The target is a DUF6252 family protein from an unclassified Pedobacter. The site combines the face of several strands with neighbouring loops and a helical stretch, and the binder is a helical minibinder of 67 residues.

Target sequence: MRTHNTQSASVKFLFLIFFGLVSCKKEEQLEVQNPSISFLVNGTAKSAVGADNVYAKMGEVNTLTITAQLKATNEIVTLVIPGIRGKGQFPIPGSAEATYINGMIPSANNHSASSGTIKITTYQKNGLKGTFEFNSASSGGSIKNITQGAFEAEIQ

Starting binder: SLANDVSIKVRLLLGMPPKNAREKLERYREAGRILAAMSDEDLTPEQKEALEYIKRTRREMAEKEAQ

Modelled complex:
């Protein structure tokens, strides 16, 4: 059995470290233990908690997408940062995009941001924290101003 | 709930900016498939409106492609 197969040994070592030394790794994951988002829509408070409701995905060309789902009201916030390399401030438009969705008909309910910023304050291997604010409108003329945005999200 | 999960998924499919026309068509096809698989009595009024919107938009995309 004992082969000098580096890949087999590395996999077993990683499993043992992950399961046997969880206490040593908890410090690095504490900042993302409570995935959440909070923000105001035209002054009205909104929030969601949980990894299935607030999460991030890394796509092609390091495009980071943060998605928040407010399942009680079926509202969605998306924050998109193409080409992200770390912490920073990402103006809208130019360096970032944001959308607020409060219904299924895009012309009435998709509110694309025309101005604002996303700030990434913590950027780690498995997750991130940030703040955001933006002014958005649907093509049908609905206006939604997003303020006091804050989030923590795992990168899936 | 299942009804909320469908509504969220359809809103994401239709609402996220597509990279190109192919992705937009694929998203609209998927959203339409999800809603069309539901029985008529299970569709909310908003979901029925969304299904009609999807059908209309797909026709417009097909007409533009044929030109």
């Amino acid at each position: 059995m004992r082969t000098h197969n580096t890949q087999s040994a590395s996999v077993k070592f990683l499993f043992l470290i992950f399961f046997g030394l969880v206490s040593c790794k908890k410090e690095e994951q504490l900042e993302v233990q409570n995935p959440s988002i909070s923000f105001l829509v035209n002054g009205t408070a909104k929030s969601a908690v949980g990894a299935d409701n607030v999460y991030a995905k890394m796509g092609e060309v390091n495009t980071l997408t943060i998605t928040a789902q407010l399942k009680a009201t079926n509202e969605i916030v998306t924050l998109v940062i193409p080409g992200i390399r770390g912490k920073g401030q990402f103006p809208i438009p130019g360096s970032a995009e944001a959308t607020y969705i409060n219904g299924m008909i895009p012309s009435a309910n998709n509110h694309s941001a025309s101005s604002g910023t996303i700030k990434i304050t913590t950027y780690q291997k498995n997750g991130l924290k940030g703040t955001f604010e933006f002014n958005s409108a649907s093509s049908g003329g609905s206006i939604k101003n997003i303020t006091q945005g804050a989030f923590e999200a795992e990168i899936q | 709930s299942l009804a909320n999960d469908v509504s969220i998924k359809v809103r994401l499919l239709l609402g996220m900016p597509p990279k190109n026309a192919r992705e937009k068509l694929e998203r609209y096809r998927e959203a339409g498939r999800i809603l069309a698989a539901m029985s008529d009595e299970d569709l909310t009024p908003e979901q029925k409106e969304a299904l009609e919107y999807i059908k209309r938009t797909r026709r417009e995309m097909a007409e533009k492609e044929a030109q």

At the start, the binder's first helix lays I8 and L12 against target I76 and reaches target M104 with V10 and R11. Its third helix covers target M104, I105 and P106. All structures and outcomes here reflect how a predictive model sees the interface, and none comes from an experiment. Each trial makes one or more swaps in the best binder so far, called the template, and is judged against it.

Trial 1 is R11M, in the first helix. The arginine hydrogen-bonds to the backbone of target N74 and lies against N74, G103 and M104. The swap is predicted to diminish binding sharply, and the template stays. The variant cannot be placed on the target with confidence. Methionine cannot donate that hydrogen bond, and in this setting it apparently offers too little in exchange.

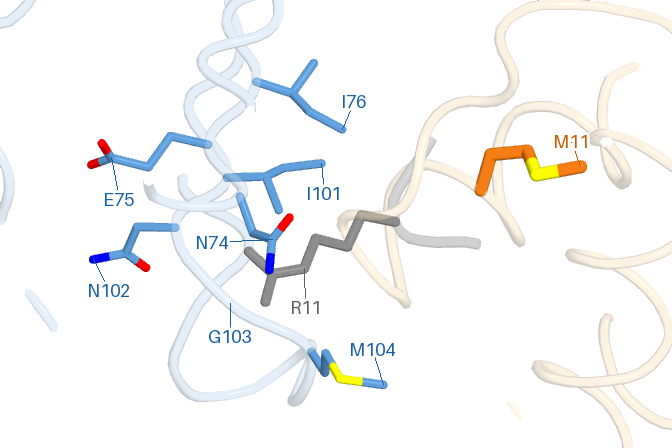
The binder's R11M swap, with the old side chain gray, the new one orange and target residues, including N74, I76 and M104, blue. Only one of the repeated predictions is pictured each time, with dashes for its possible hydrogen bonds; some don't hold up in repeat predictions, and the text doesn't count them.

Trial 2, A50D, changes a third-helix alanine that rests on target M104. The modelled interaction gets much weaker, and no reliable bound arrangement emerges. Aspartate is both larger and charged, so it may crowd the methionine or be forced to shed water without finding a polar partner.

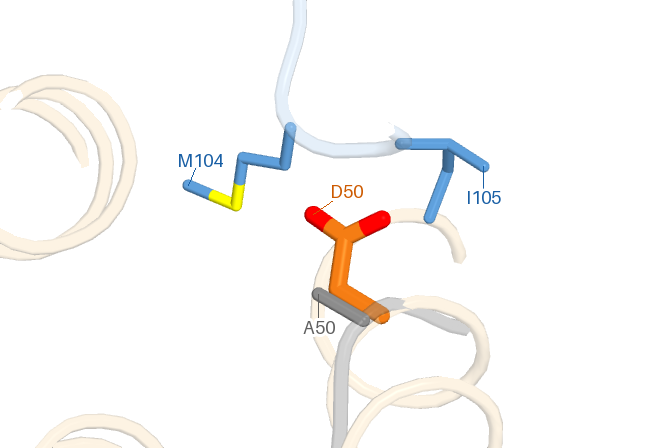
A50D laid onto the earlier design's pose, beside target M104 and I105.

Trial 3 tests N4H+Y28F. Binder N4, early in the first helix, hydrogen-bonds to the backbone of target K71, while Y28 in the second helix grazes target P106. Together the swaps are predicted to diminish binding. H4 keeps the backbone bond, adds another hydrogen bond to target N74 and meets A72. F28 has no lasting contact, and binder D5 loses its salt bridge to target K71. The added contacts do not bring a net gain, but this trial cannot say which swap is responsible.

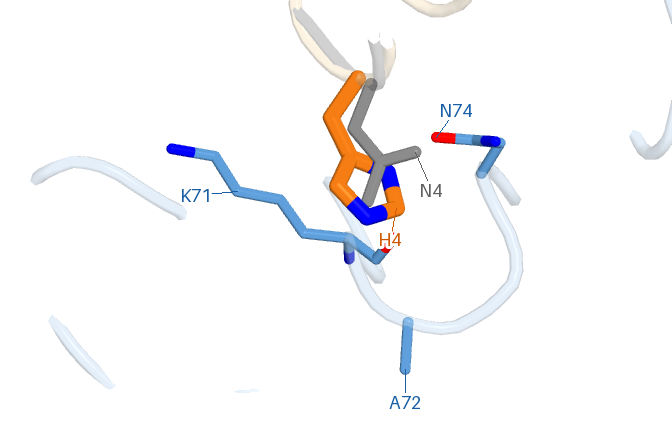
N4H with target K71, A72 and N74.

In trial 4, N4D+K19R replaces the same asparagine, bonded to target K71, and a binder loop lysine that makes no consistent contact. The modelled interaction is essentially unchanged, so the starting design remains the template. Neither new residue settles against the target, and the binder's D5 salt bridge disappears again. This suggests that the polar links to target K71 contribute little.

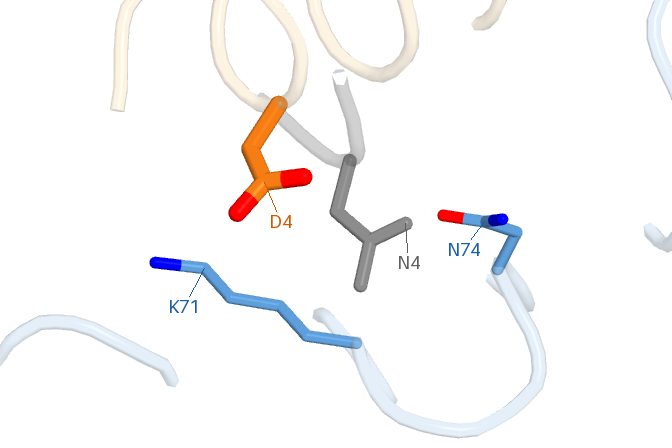
N4D near target K71 and N74.

Trial 5, I8M+L12M, alters successive turns of the first helix. Binder I8 sits against target Q69, N74 and I76, and L12 also meets I76. The pair is predicted to boost binding and becomes the template. The methionines keep the same partners, while binder N4 and D5 both let go of target K71. Flexible, unbranched side chains may fit the surface around I76 more closely, although the contacts do not establish this and neither swap can be credited alone.

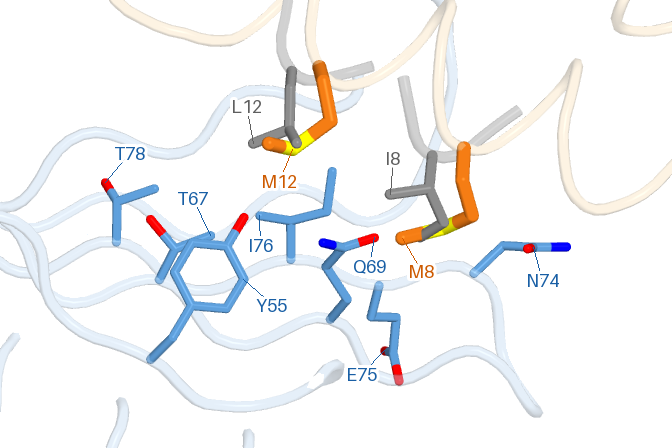
I8M+L12M with target residues including Q69, N74, I76 and T78.

Trial 6 makes A50F in the new template, at the alanine facing target M104. Predicted binding is greatly diminished, and the binder has no dependable placement. Since an acidic residue and an aromatic one both fare badly here, size is the simplest shared explanation: the third helix probably approaches M104 too closely to accommodate either.

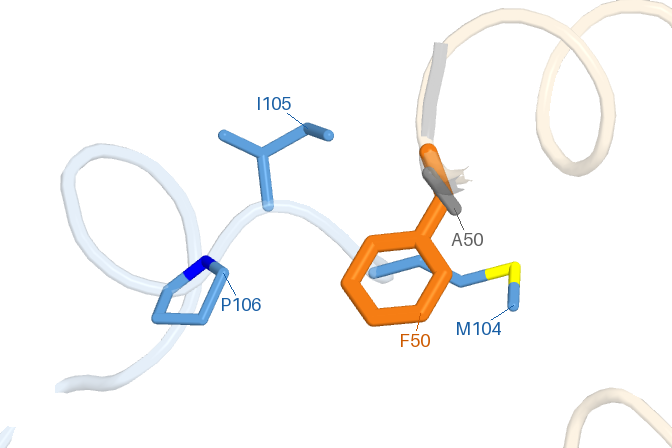
A50F beside target M104, I105 and P106.

Trial 7 takes N4D on its own. In this template, binder N4 only brushes target N74. The modelled interaction holds steady, and the swap is not kept. Aspartate makes the same glancing contact, so its charge probably stays in solvent at the rim of the interface.

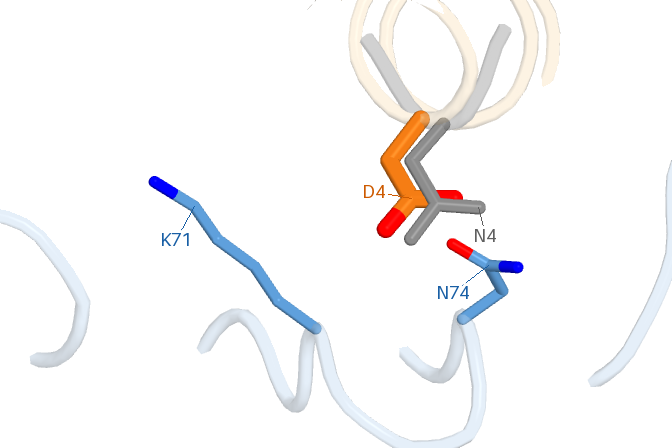
N4D shown with target K71 and N74.

Trial 8 combines M8L+E46R. Binder M8 lies on target Q69, N74 and I76, while E46 in the third helix leans on target M104 and hydrogen-bonds to its backbone. The modelled interaction becomes far weaker. L8 trades target Q69 for K71, R46 loses the backbone bond and scarcely reaches M104, and binder E49 comes away from target I105. Binder N4, R11 and M12 gain contacts with target N74, I101 and T67, respectively. A loosened third helix is a plausible cause, since arginine cannot accept a hydrogen bond as glutamate does, but M8L may share the blame.

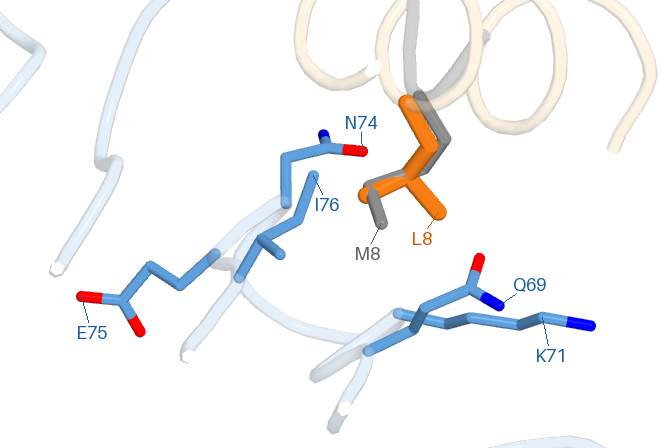
M8L among target Q69, K71, N74 and I76.

Trial 9 is S7Y, at a first-helix serine that touches target M104. A large loss of binding is predicted. The tyrosine still meets M104, and the backbone of binder L14 gains a hydrogen bond to target N110, so the contacts do not explain the result. Possibly the ring is too bulky for the helix to sit comfortably.

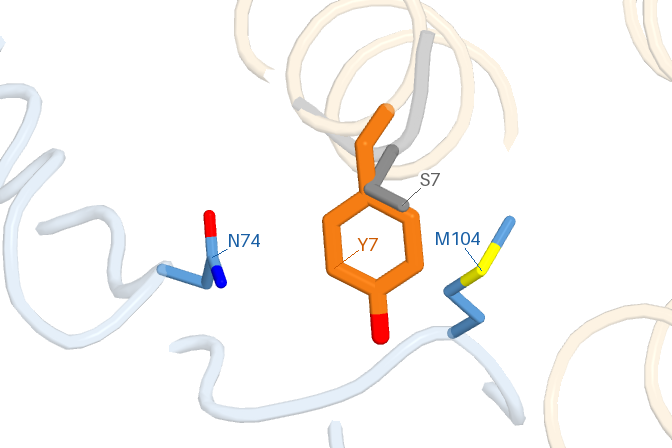
S7Y with target N74 and M104.

Trial 10, Q47L+E49W, changes two polar residues of the third helix that rest on target M104 and I105, respectively. The pair is predicted to diminish binding substantially. Both replacements only skim those partners, and binder E46 loses its bond to the M104 backbone. Although more hydrophobic, the new side chains seem to fit less well, and one or both may shift the helix.

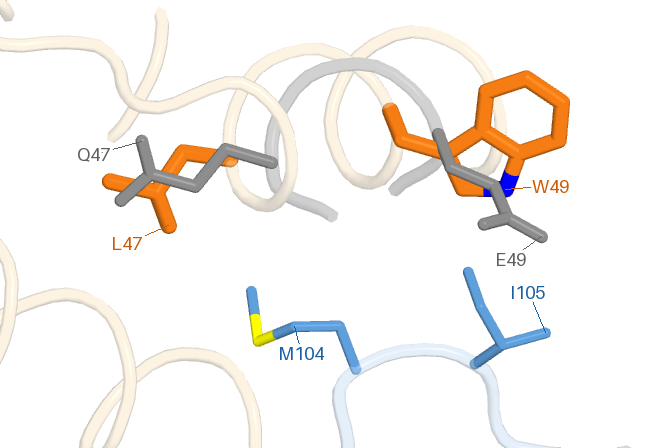
Q47L+E49W alongside target M104 and I105.

Trial 11 introduces L14Y near the end of the first helix, where leucine presses against target P106. Here the modelled interaction weakens greatly. Y14 retains P106 and forms a backbone hydrogen bond to target N110. Binder R11 and M12 pick up target I101 and T67, but binder M16 leaves target T78. These scattered changes suggest that the larger ring nudges the helix into a less favourable position.

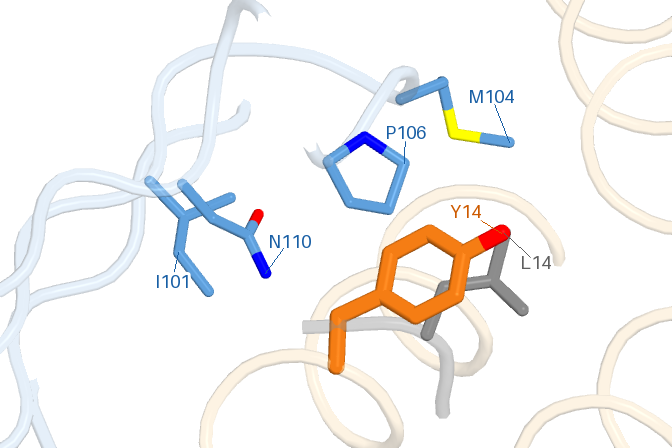
L14Y with target I101, M104, P106 and N110.

Trial 12 tests N4H alone, replacing the asparagine that lightly touches target N74. Predicted binding stays about level, and the template is retained. Histidine hydrogen-bonds to target N74 and the backbone of K71, but such bonds at an exposed edge may do little more than replace bonds to water. The result casts some suspicion on Y28F in trial 3, though the template was different then.

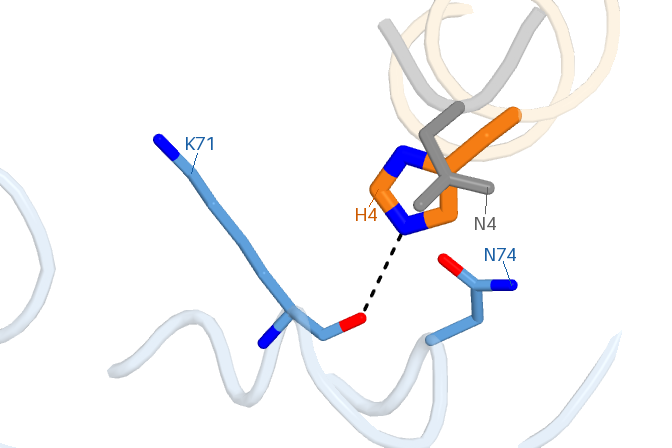
N4H next to target K71 and N74.

Trial 13 pairs Y28E+E46K. Binder Y28 has a marginal contact with target P106, and E46 both touches target M104 and bonds to its backbone. The modelled interaction gets far weaker, with no trustworthy pose to inspect. As in trial 8, a positive residue at binder position 46 cannot serve as the hydrogen-bond acceptor, which may explain the loss. A charge at position 28 could also disturb the binder's own fold.

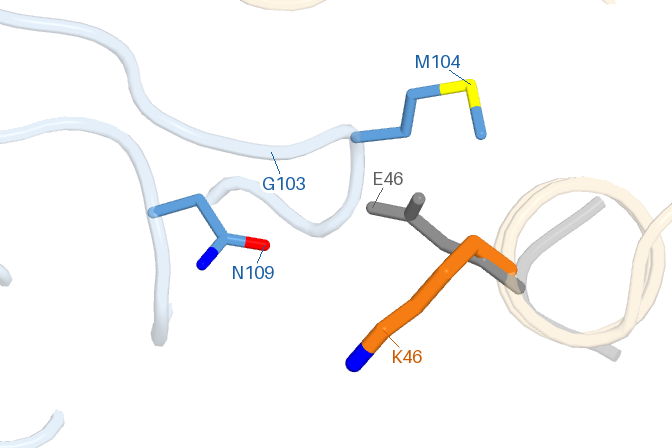
E46K with target G103, M104 and N109.

Trial 14, G15I+M16Q, falls where the first helix runs into a loop. Binder G15 just reaches target I101 and N110, and M16 rests on target T78. These swaps are predicted to diminish binding severely, and the complex cannot be modelled with confidence. Isoleucine may not fit the space or backbone shape that glycine allows, and glutamine may give up useful nonpolar contact. The two effects cannot be separated.

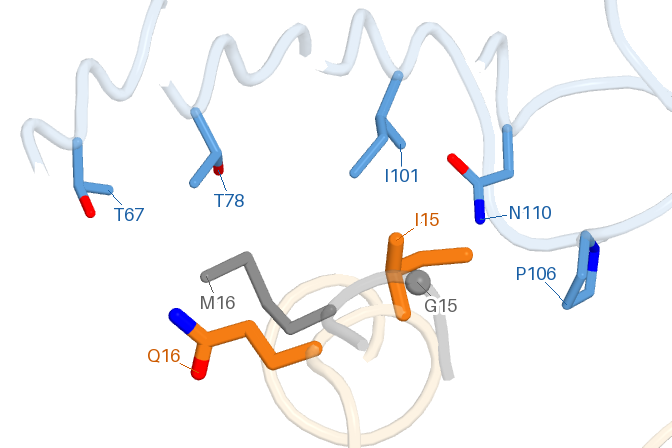
G15I+M16Q with target residues including T78, I101 and N110.

Trial 15 makes R11M in the template carrying I8M+L12M. The arginine still bonds to the backbone of target N74 and touches N74, G103 and M104. This time the modelled interaction gets stronger, and the variant becomes the template. M11 gives up the hydrogen bond but keeps those neighbours and adds target E75, I76, I101 and N102, apparently filling a groove between the two target segments. The only difference from trial 1 is the pair of methionines at binder positions 8 and 12, which may seat the helix so that M11 can reach in.

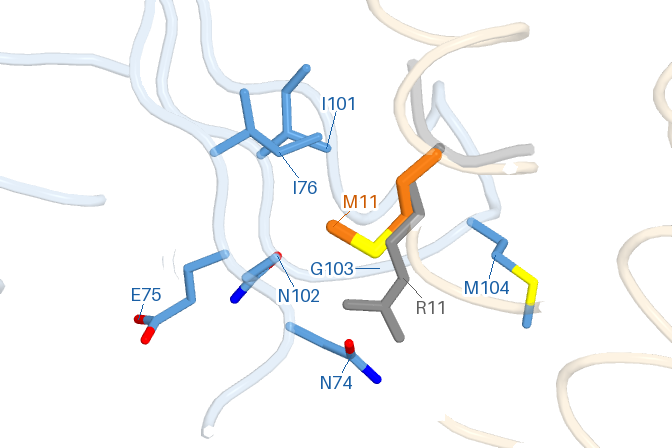
R11M amid target N74, E75, I76, I101, N102, G103 and M104.

Trial 16 is N4E, with the asparagine again in faint contact with target N74. There is no appreciable change in predicted binding, and the swap is left out. Glutamate finds no stable partner on the target, consistent with a position that matters little to the interface.

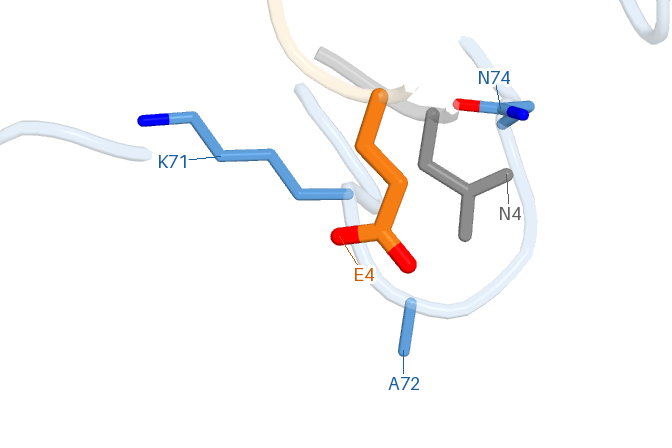
N4E near target K71, A72 and N74.

The best design overall is the one from trial 15, carrying I8M+R11M+L12M. It is predicted to bind far more strongly than the starting design, and its interface is modelled with confidence.

Final binder: SLANDVSMKVMMLLGMPPKNAREKLERYREAGRILAAMSDEDLTPEQKEALEYIKRTRREMAEKEAQ

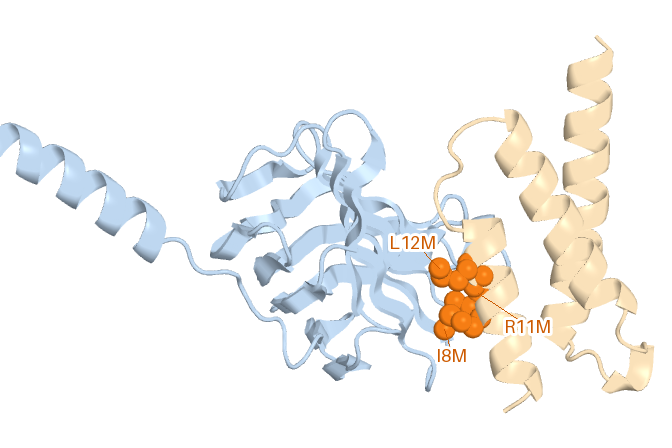
The whole final complex, with the target pale blue, the binder pale orange and the side chains of I8M+R11M+L12M as orange spheres.

On this target, the predictions favour a flexible, nonpolar face on the binder's first helix. Methionines at positions 8, 11 and 12 gather around target I76, with M11 extending to the stretch from I101 to M104. They are best treated as a set, because methionine at 11 helps with the other two present and hurts without them.

Target M104 is the other centre of the interface, surrounded by binder S7, V10, M11, E46, Q47 and A50. The predictions favour small side chains at 7 and 50, and leucine over tyrosine at 14, against target P106. They also support keeping binder E46 for its bond to the M104 backbone, Q47 and E49 along target M104 and I105, and G15 and M16 beside target N110 and T78, though that evidence comes from paired swaps. Binder position 4 tolerates several polar residues, and bonds to target K71 appear dispensable. The changes to avoid are aromatic bulk at binder positions 7, 14 and 50, an acidic residue at 50 and, probably, a positive charge at 46.